The starting design was a 63-residue minibinder that lay with its first strand along a loop of the target, a thioredoxin domain-containing protein from Polynucleobacter. All structures and outcomes here were predicted by a model; none was measured in an experiment.

Target sequence: MKKLLLLISLMCIFIQSGLAQNNSIKNYQKGDWKAVTKPYVGQAVVIHFWGVTCAPCAKEMPQWGKFLAQNKNAKVIFIQVDDVSPDSASKMMSSGGLAGANAYTLASPFDDALRYEIDAKWRGETPMTLLIDKNGKVIRKTGTMDFDKLKQWYLVST

Starting design: QPEYYYLRRDGRLSPAGSDNGYDILDDYVDLARQGFISPRVAYRVFRRNLAAFREFLRRLRRR

Co-folded model of the target and the binder:
């Protein structure tokens, strides 16, 4: 009986570890920009850069959740960029109703080369949002989002 | 006006218009109470102002 209980406990540990490894939050490494954006060429897509230690980012998370709930076809990619545990980022997204969202955590240094590959004028402001329309035209929004204007942009850009 | 923080390459935050850390103190206590950040993460934010960091710890411990 003790050996059987040990085997069941070990199986539970492996099952839990496997489920954790299947979490939808992906790593973003320097060089990944093309691969992340390529599936959305010809579509409107929103790329939202945020951080757990960014208090304005944290405060607006529920509004992003509301926006996606009200606009189920909207393509939004969340990229967390500050140096915190992936669990902290996942907790904050879940608290905003974003548990299943298309999300990445930064796995490379937040340096000039990373920012340059994404947007050459980005000086490290968070939140920062790129609105990319179906023709590839980019609008950069620095700071917290005006969700009424985001909705208007989304409706025109699809 | 949209709010934002500068996230620097060394991981330090620079809130727009803040150099001392006291103006973000309540926000960071709330983040810590919700389990989003640890005192170690908060220390990286407040490391240039130990008085603000001590006040953060004091407020966090009162609950």
């Amino acid at each position: 009986m003790k050996k059987l209980l040990l085997l069941i406990s070990l199986m539970c540990i492996f099952i839990q570890s496997g489920l954790a490894q299947n979490n939808s939050i992906k790593n973003y490494q320097k060089g990944d920009w093309k691969a992340v954006t390529k599936p959305y060429v010809g579509q409107a897509v929103v790329i939202h850069f945020w951080g757990v230690t960014c208090a304005p980012c944290a405060k607006e998370m529920p509004q992003w959740g509301k926006f996606l709930a009200q606009n189920k076809n909207a393509k939004v990619i969340f990229i967390q960029v500050d140096d915190v545990s992936p669990d902290s980022a996942s907790k904050m997204m879940s608290s905003g109703g974003l548990a299943g969202a298309n999300a990445y955590t930064l796995a490379s240094p937040f340096d000039d080369a990373l920012r340059y590959e994404i947007d050459a004028k980005w000086r490290g402001e968070t939140p920062m949002t790129l609105l990319i329309d179906k023709n590839g035209k980019v609008i950069r929004k620095t700071g917290t989002m005006d969700f009424d204007k985001l909705k208007q942009w989304y409706l025109v850009s699809t | 006006q949209p709010e934002y923080y500068y996230l620097r390459r060394d991981g330090r935050l620079s809130p727009a218009g803040s150099d001392n850390g006291y103006d973000i103190l309540d926000d960071y206590v709330d983040l810590a109470r919700q389990g989003f950040i640890s005192p170690r993460v908060a220390y990286r934010v407040f490391r240039r102002n130990l008085a603000a960091f001590r006040e953060f710890l004091r407020r966090l411990r009162r609950r």

Residues belong to the binder unless marked as the target's. E3, Y5 and L7 made backbone hydrogen bonds to target T144, T126 and G124, respectively. Y4 rested on target E125, T142 and G143, Y5 covered target C54, A55 and P56, Y6 lay against target R123 and E125, and L7 nestled among target V81, D82 and F110. Farther out, Y28 hydrogen-bonded to the backbone of target T53, and F36 leaned on target K91, M92 and S95. R9, D27 and R44 formed salt bridges with target D112, K59 and D83, respectively.

## Variant 1: E3T, F36H

With E3T and F36H, the design came out behind the start in the prediction. T3 kept the backbone pairing with target T144 but lost target P56, while H36 only grazed target M92 and S95. A smaller, more polar ring may suit that methionine less well, though either substitution could have been responsible.

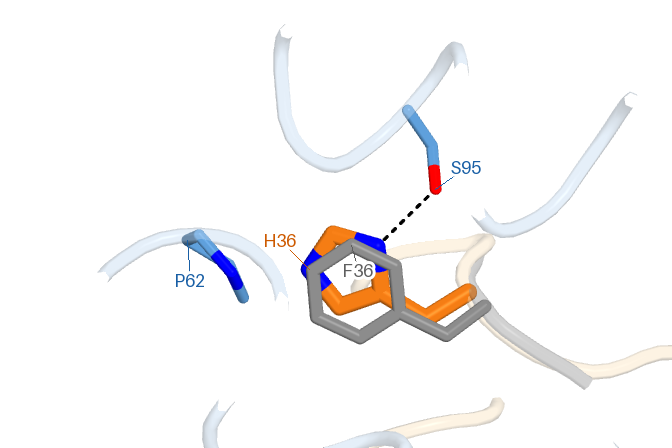
F36H near target P62 and S95, with the old binder laid onto the new pose, the old side chain gray, the new one orange and target residues blue. These views use one predicted model apiece and draw its polar contacts as dashes; the discussion ignores those that don't recur across predictions.

## Variant 2: E3Y, L7H, R44H

The predicted effect of E3Y, L7H and R44H was negative. Y3 lost the hydrogen bonds to target T144, and neither H7 in the first strand nor H44 in the second helix held a lasting contact. Histidine was plausibly a poor replacement for leucine beside hydrophobic target V81 and F110, but its share could not be separated.

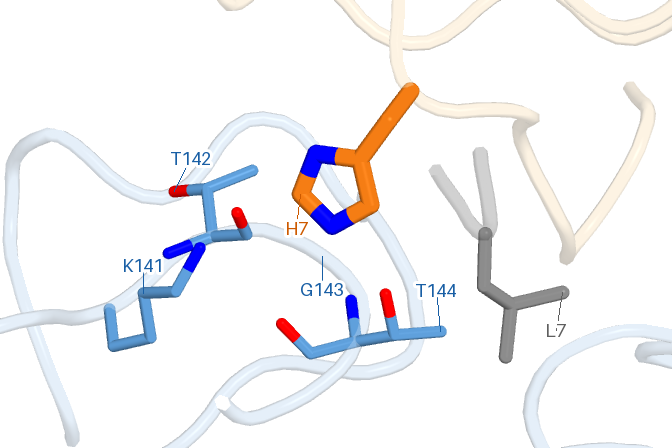
L7H with target K141, T142, G143 and T144, the old binder laid onto the new pose.

## Variant 3: Y6R, I37L

Combining Y6R with I37L put the design far behind the start in the prediction. Y6 had lain against target R123 and E125, and loop residue I37 had brushed target V52 and T53. The variant could not be placed reliably, so there were no new contacts to explain the result.

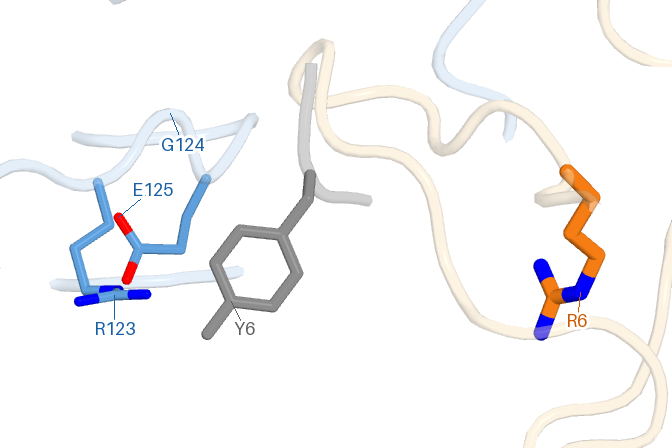
Y6R beside target R123, G124 and E125, the variant laid onto the earlier pose.

## Variant 4: Y6R, Y28F

Paired with Y28F, Y6R came out far ahead in the prediction, and this became the best design so far. R6 lay along target R123 and G124 and formed a salt bridge with target E125. In the first helix, F28 traded tyrosine's hydrogen bond for close contact with target T53, which L31 now also touched. Removing the hydroxyl may have let the helix settle against that threonine, though the gain belonged to the pair.

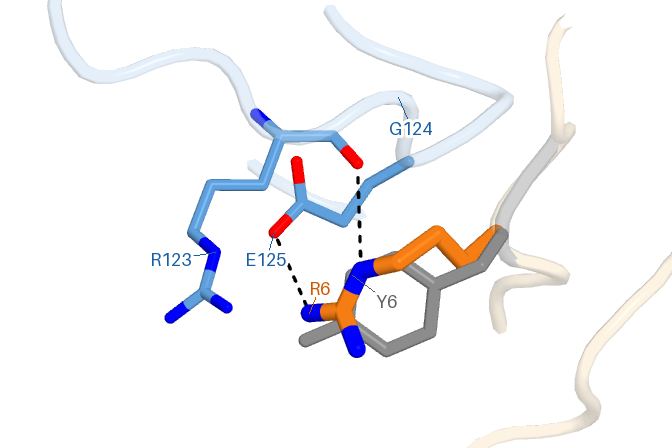
Y6R with target R123, G124 and E125.

## Variant 5: R6Y, S14T, A52V

R6Y, S14T and A52V left the prediction about level with variant 4 and were not kept. The restored tyrosine touched target R123 and E125 without a salt bridge, while T14 and V52 had no stable contact. This suggested that the bridge was dispensable and that Y28F mattered more in the earlier gain, unless the accompanying substitutions masked a loss.

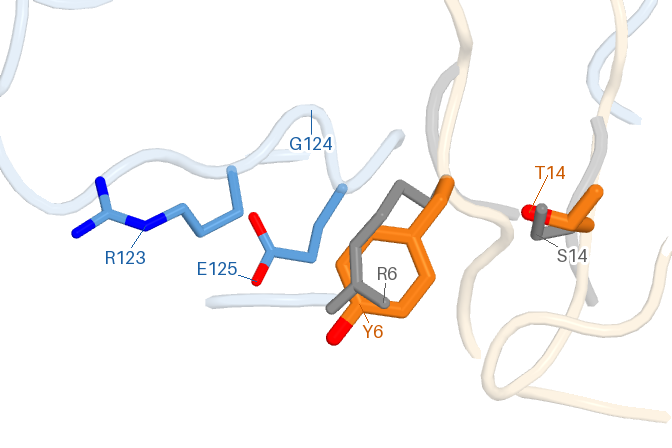
R6Y and S14T, with target R123, G124 and E125.

## Variant 6: R8Y, L50P

Together, R8Y and L50P had a large negative predicted effect. R8 had skimmed target F110, whereas Y8 met target T53 and C54 in a shifted pose. E3 lost its backbone pairing with target T144, and Y4 left target E125 and T142. Position 50, in the third helix, stayed off the interface. The new contacts apparently did not make up for the displaced ones.

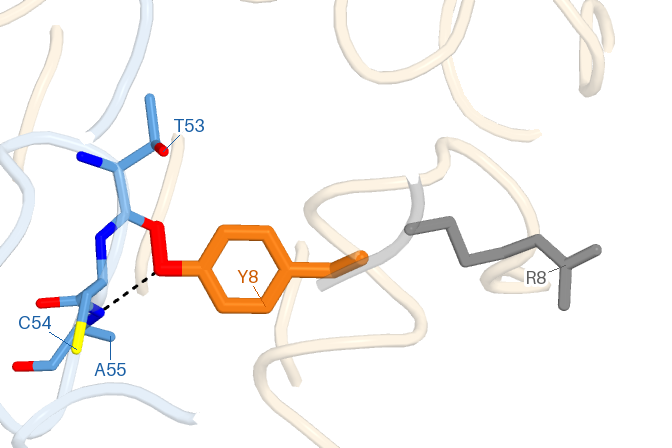
R8Y with target T53, C54 and A55, the old binder laid onto the new pose.

## Variant 7: R9S, R44S

The predicted effect of R9S and R44S was roughly neutral, so variant 4 stayed. Loop residue S9 exchanged contact with target D111 for hydrogen bonds to target R115 and the backbone of target F110. S44 lost both the salt bridge and the hydrogen bond to target D83. Either those links contributed little, or the new bonds compensated.

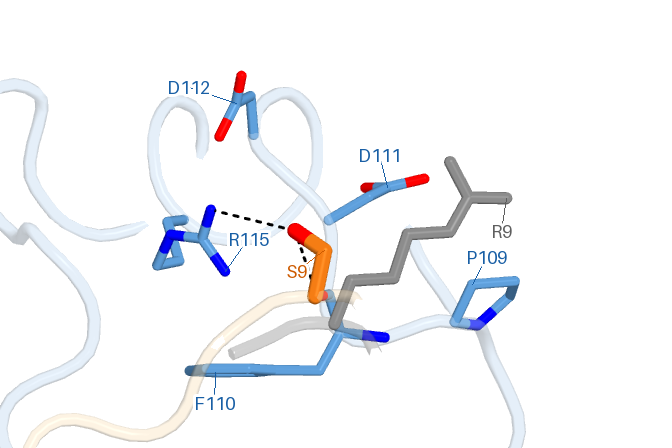
R9S among target P109, F110, D111, D112 and R115.

## Variant 8: Y5K, R6K

The double substitution Y5K and R6K came out far behind in the prediction. Neither lysine held on to the target, and the binder shifted so that R12, instead of E3, paired with target T144. R6K preserved the charge, so losing the ring over target C54, A55 and P56 seemed the likelier cause, although it was not tested alone.

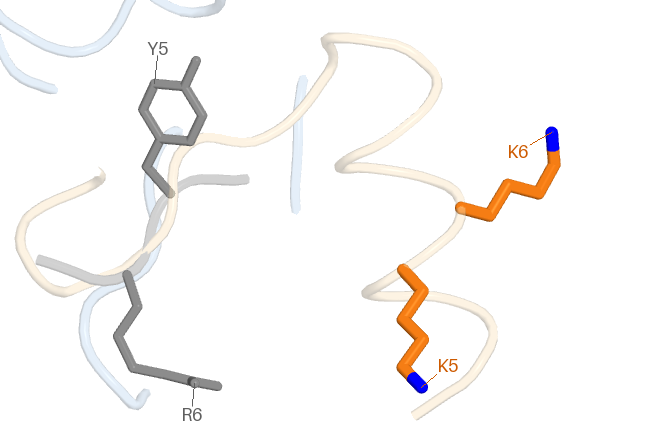
Y5K and R6K, the old binder laid onto the new pose, with no target residue close enough to draw.

## Variant 9: Y4R, R44D

For Y4R with R44D, the predicted effect was strongly negative, and no dependable binding arrangement emerged. Y4 had covered target E125, T142 and G143, and R44 had paired with target D83. Arginine may have fitted the tyrosine's site poorly, and aspartate could have introduced repulsion near target D83.

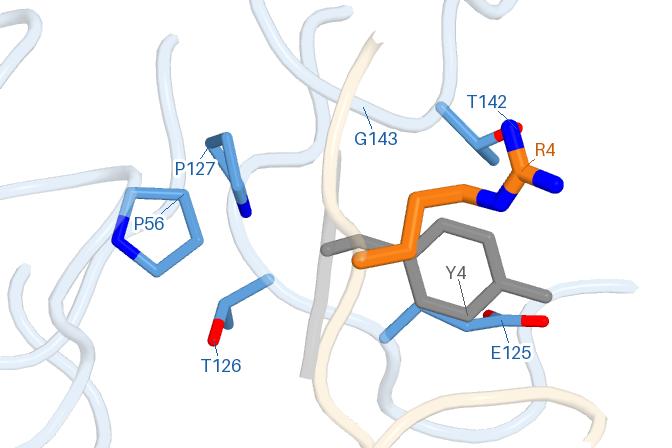
Y4R with target P56, E125, T126, P127, T142 and G143.

## Variant 10: Y4F, L7W, V41I

Y4F, L7W and V41I left the design far behind in the prediction, with its placement uncertain. Tryptophan may have been too bulky for leucine's site among target V81, D82 and F110. The missing hydroxyl at position 4 could also have mattered, as could the larger side chain at 41, where valine had only brushed target T53 and V84.

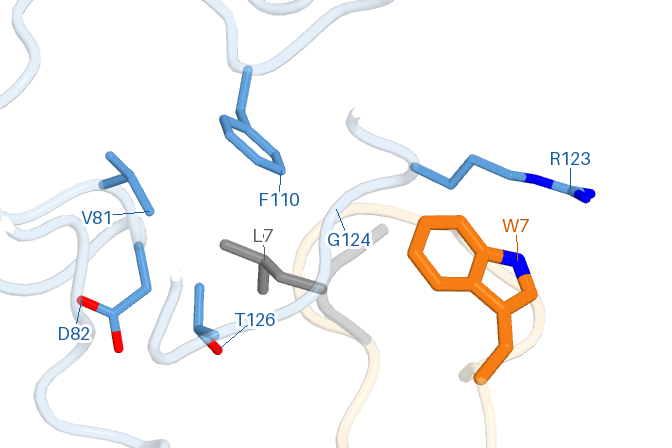
L7W near target V81, D82, F110 and G124, the variant laid onto the earlier pose.

## Variant 11: R8Y, S14T

With R8Y and S14T, the design came out ahead of variant 4 in the prediction and became the best design so far. The contacts did not explain why: Y8 only skimmed target F110, as R8 had, and position 14 remained off the interface. Both sat in strands, where tyrosine and threonine are generally comfortable, so better support for the binder's fold was one possibility.

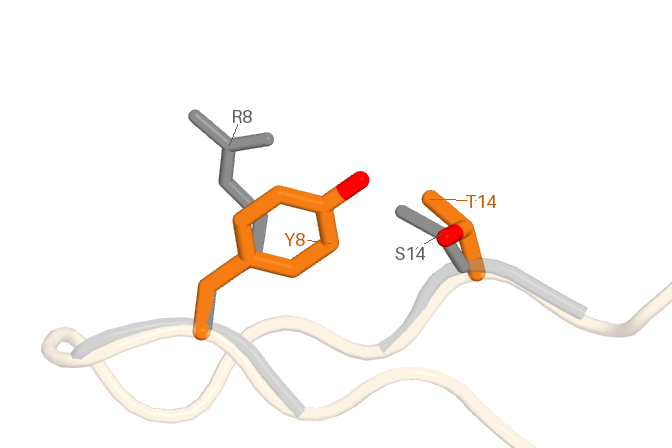
R8Y and S14T, with no target residue close enough to draw.

## Variant 12: Q34A, V41Q

Q34A and V41Q had a large negative predicted effect relative to variant 11. A34, in the first helix, lost a faint contact with target K91. Q41, in the second, still grazed target V84 but no longer target T53, and Y4 lost target G143. These small changes hardly explained so large a drop; the polar glutamine may have disturbed the binder's own packing.

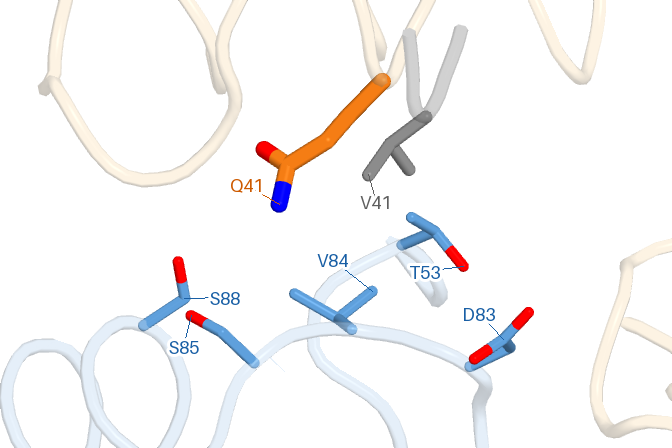
V41Q with target T53, D83, V84, S85 and S88.

## Variant 13: L7S, R44K

The variant carrying L7S and R44K fell far behind in the prediction. S7 kept the backbone bond to target G124 and still touched target F110, but no longer reached target V81 or D82. Nearby Y5, R6 and R9 also lost contacts. Since K44 preserved the salt bridge and hydrogen bond to target D83, the loss of leucine's hydrophobic bulk was the more plausible cause.

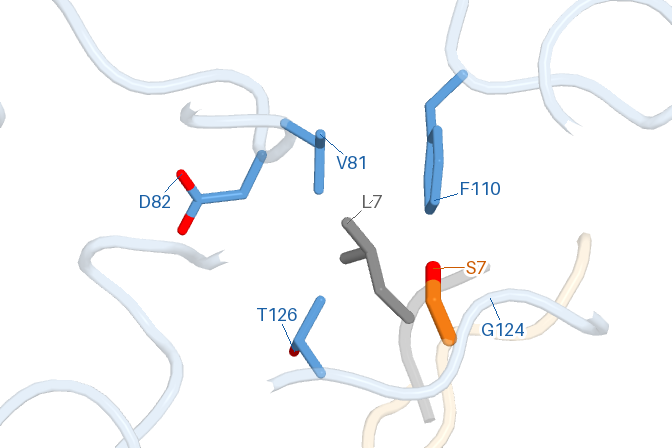
L7S with target V81, D82, F110, G124 and T126.

## Variant 14: R6F, Y8I

In the first strand, R6F and Y8I had a strongly negative predicted effect, and the model found no trustworthy pose. Phenylalanine could not reproduce arginine's salt bridge to target E125. Tyrosine had been tolerated there, so a polar tip may have mattered, or Y8 may have done more than its faint contact with target F110 suggested.

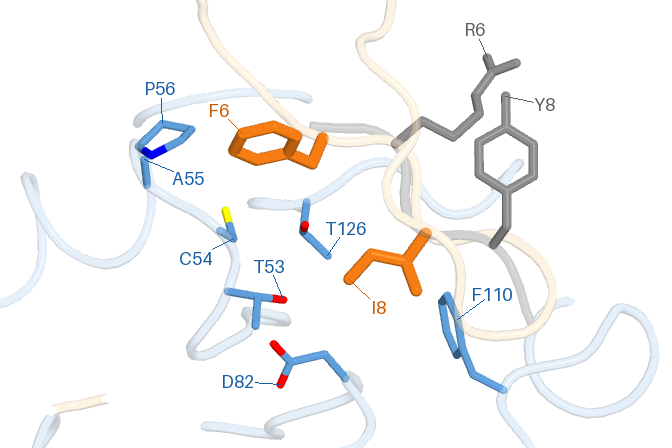
R6F and Y8I, with target T53, C54, A55, P56, D82, F110 and T126.

## Variant 15: Y4H, R9N, L31Q

Y4H, R9N and L31Q came out far behind in the prediction. Previously, Y4 had rested on target E125, T142 and G143, R9 on target F110 and D111, and L31 on target T53. Each replacement offered less nonpolar surface, which may have hurt, but without a reliable placement the cause stayed open.

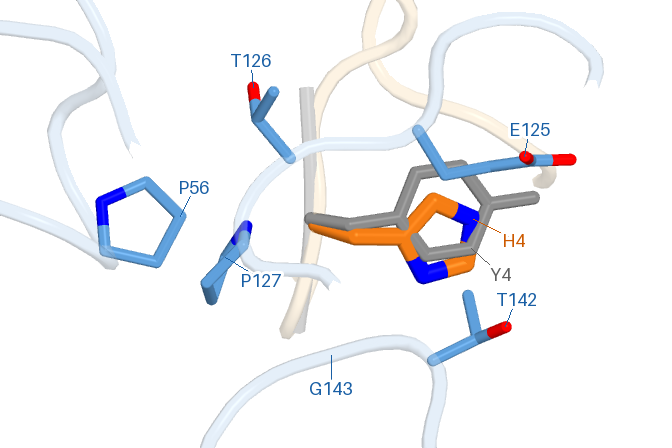
Y4H with target P56, E125, T126, P127, T142 and G143.

## Variant 16: Q1M, G21A, L50P

The predicted effect of Q1M, G21A and L50P was positive, making this the best design so far. Where Q1 had made no lasting contact, M1 lay across target A55, P56 and K59, although D27 lost its salt bridge to that lysine. Methionine's flexible, nonpolar chain plausibly suited this patch. A21 and P50 stayed off the interface, though alanine may have steadied the first helix. Y8 and P50, the pair from variant 6, were now tolerated together, so their effect apparently depended on the surrounding sequence.

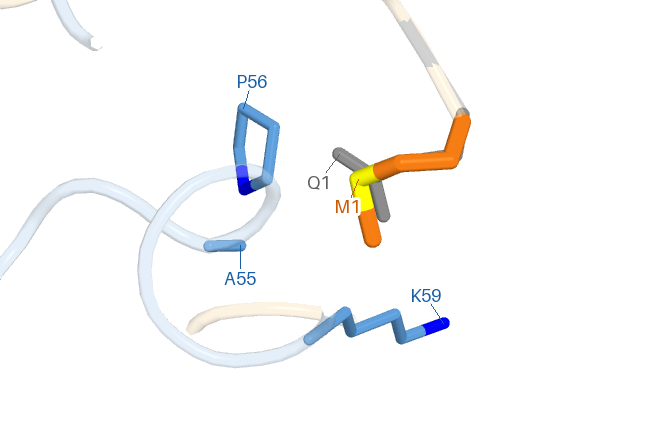
Q1M with target A55, P56 and K59.

## Variant 17: E3A, Y4W, R44F

E3A, Y4W and R44F put the design far behind variant 16 in the prediction, with no credible docking arrangement. The substitutions removed the charges that had paired E3 with target K141 and R44 with target D83, and enlarged the ring that had lain on target T142 and G143. Lost attraction, crowding or both could have contributed.

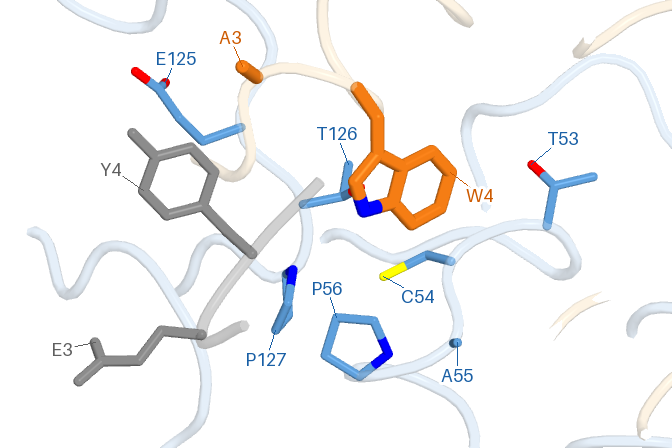
Y4W and E3A near target P56, E125, T126 and P127, the variant laid onto the earlier pose.

## Variant 18: R9F, L31N

With R9F and L31N, the predicted effect was large and negative, and the binder's position was unresolved. L31 had touched target T53 and A55, whose methyl groups probably suited leucine better than polar asparagine. Phenylalanine at position 9 may also have been a poor neighbor for acidic target D111.

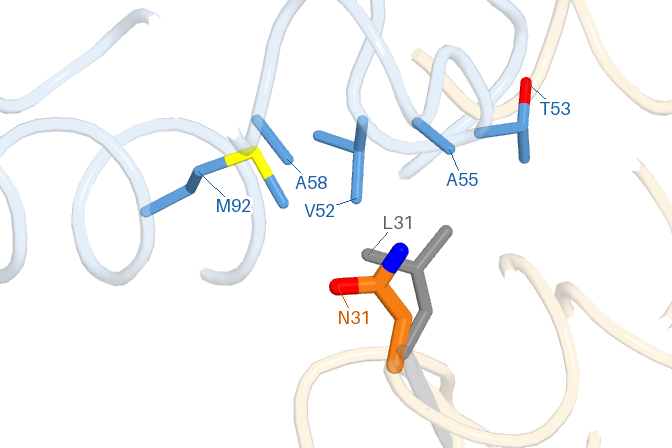
L31N with target V52, T53, A55, A58 and M92, the variant laid onto the earlier pose.

## Variant 19: Y5L, Y8F

The pair Y5L and Y8F came out far behind in the prediction and could not be positioned with confidence. Y8 had hardly met the target, whereas Y5 had covered target C54, A55 and P56 while its backbone bonded to target T126. Taken with variant 8, this hinted that position 5 needed a broad ring rather than just a hydrophobic side chain.

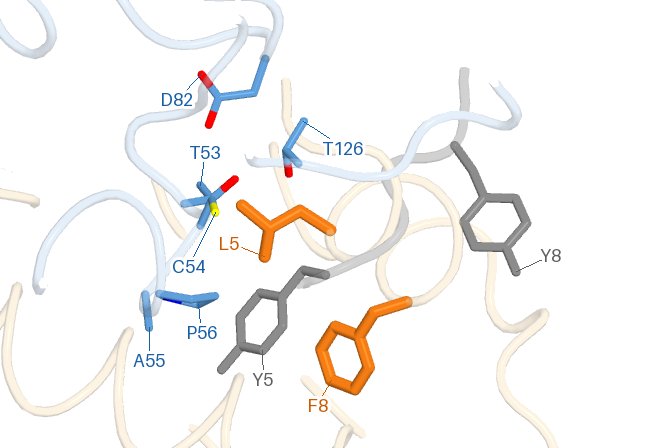
Y5L and Y8F near target C54, A55, P56 and T126, the variant laid onto the earlier pose.

## The final design and what the predictions favored

Variant 16 was the best overall, far ahead of the start in the prediction and with a confidently modelled interface. It carried Q1M, Y6R, R8Y, S14T, G21A, Y28F and L50P.

Final sequence: MPEYYRLYRDGRLTPAGSDNAYDILDDFVDLARQGFISPRVAYRVFRRNPAAFREFLRRLRRR

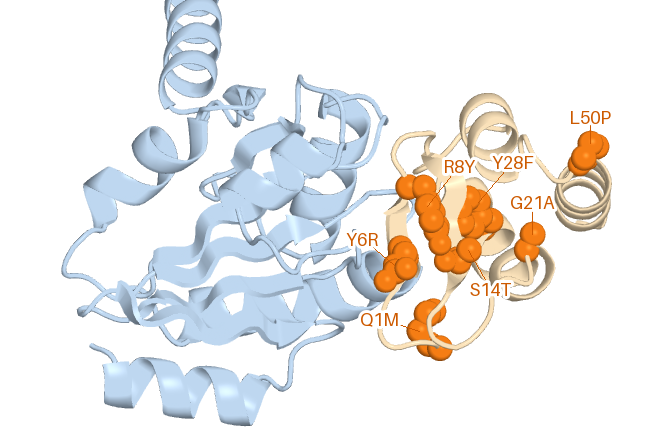
The whole final complex, with the target pale blue, the binder pale orange and side chains that differ from the start as orange spheres.

The predictions favored a binder whose backbone at positions 3, 5 and 7 paired with target T144, T126 and G124. Because substitutions always came in groups, the side-chain preferences remained inferences. The most consistent were tyrosine at 4 against target E125, T142 and G143, tyrosine at 5 over target C54, A55 and P56, and a medium-sized hydrophobic leucine at 7 beside target V81 and F110. Every variant that altered one of these fell behind. Position 6 accepted arginine or tyrosine next to target E125.

Around that strand, the predictions favored nonpolar side chains: F28 and L31 against target T53, M1 across target A55 and P56, and F36 near target M92. Salt bridges looked more negotiable, since those at positions 6, 27 and 44 were each lost in a variant that held level or came out ahead. The changes to avoid, on this evidence, were replacing Y4 or Y5, putting a polar or much larger residue at 7, and making L31 or V41 polar.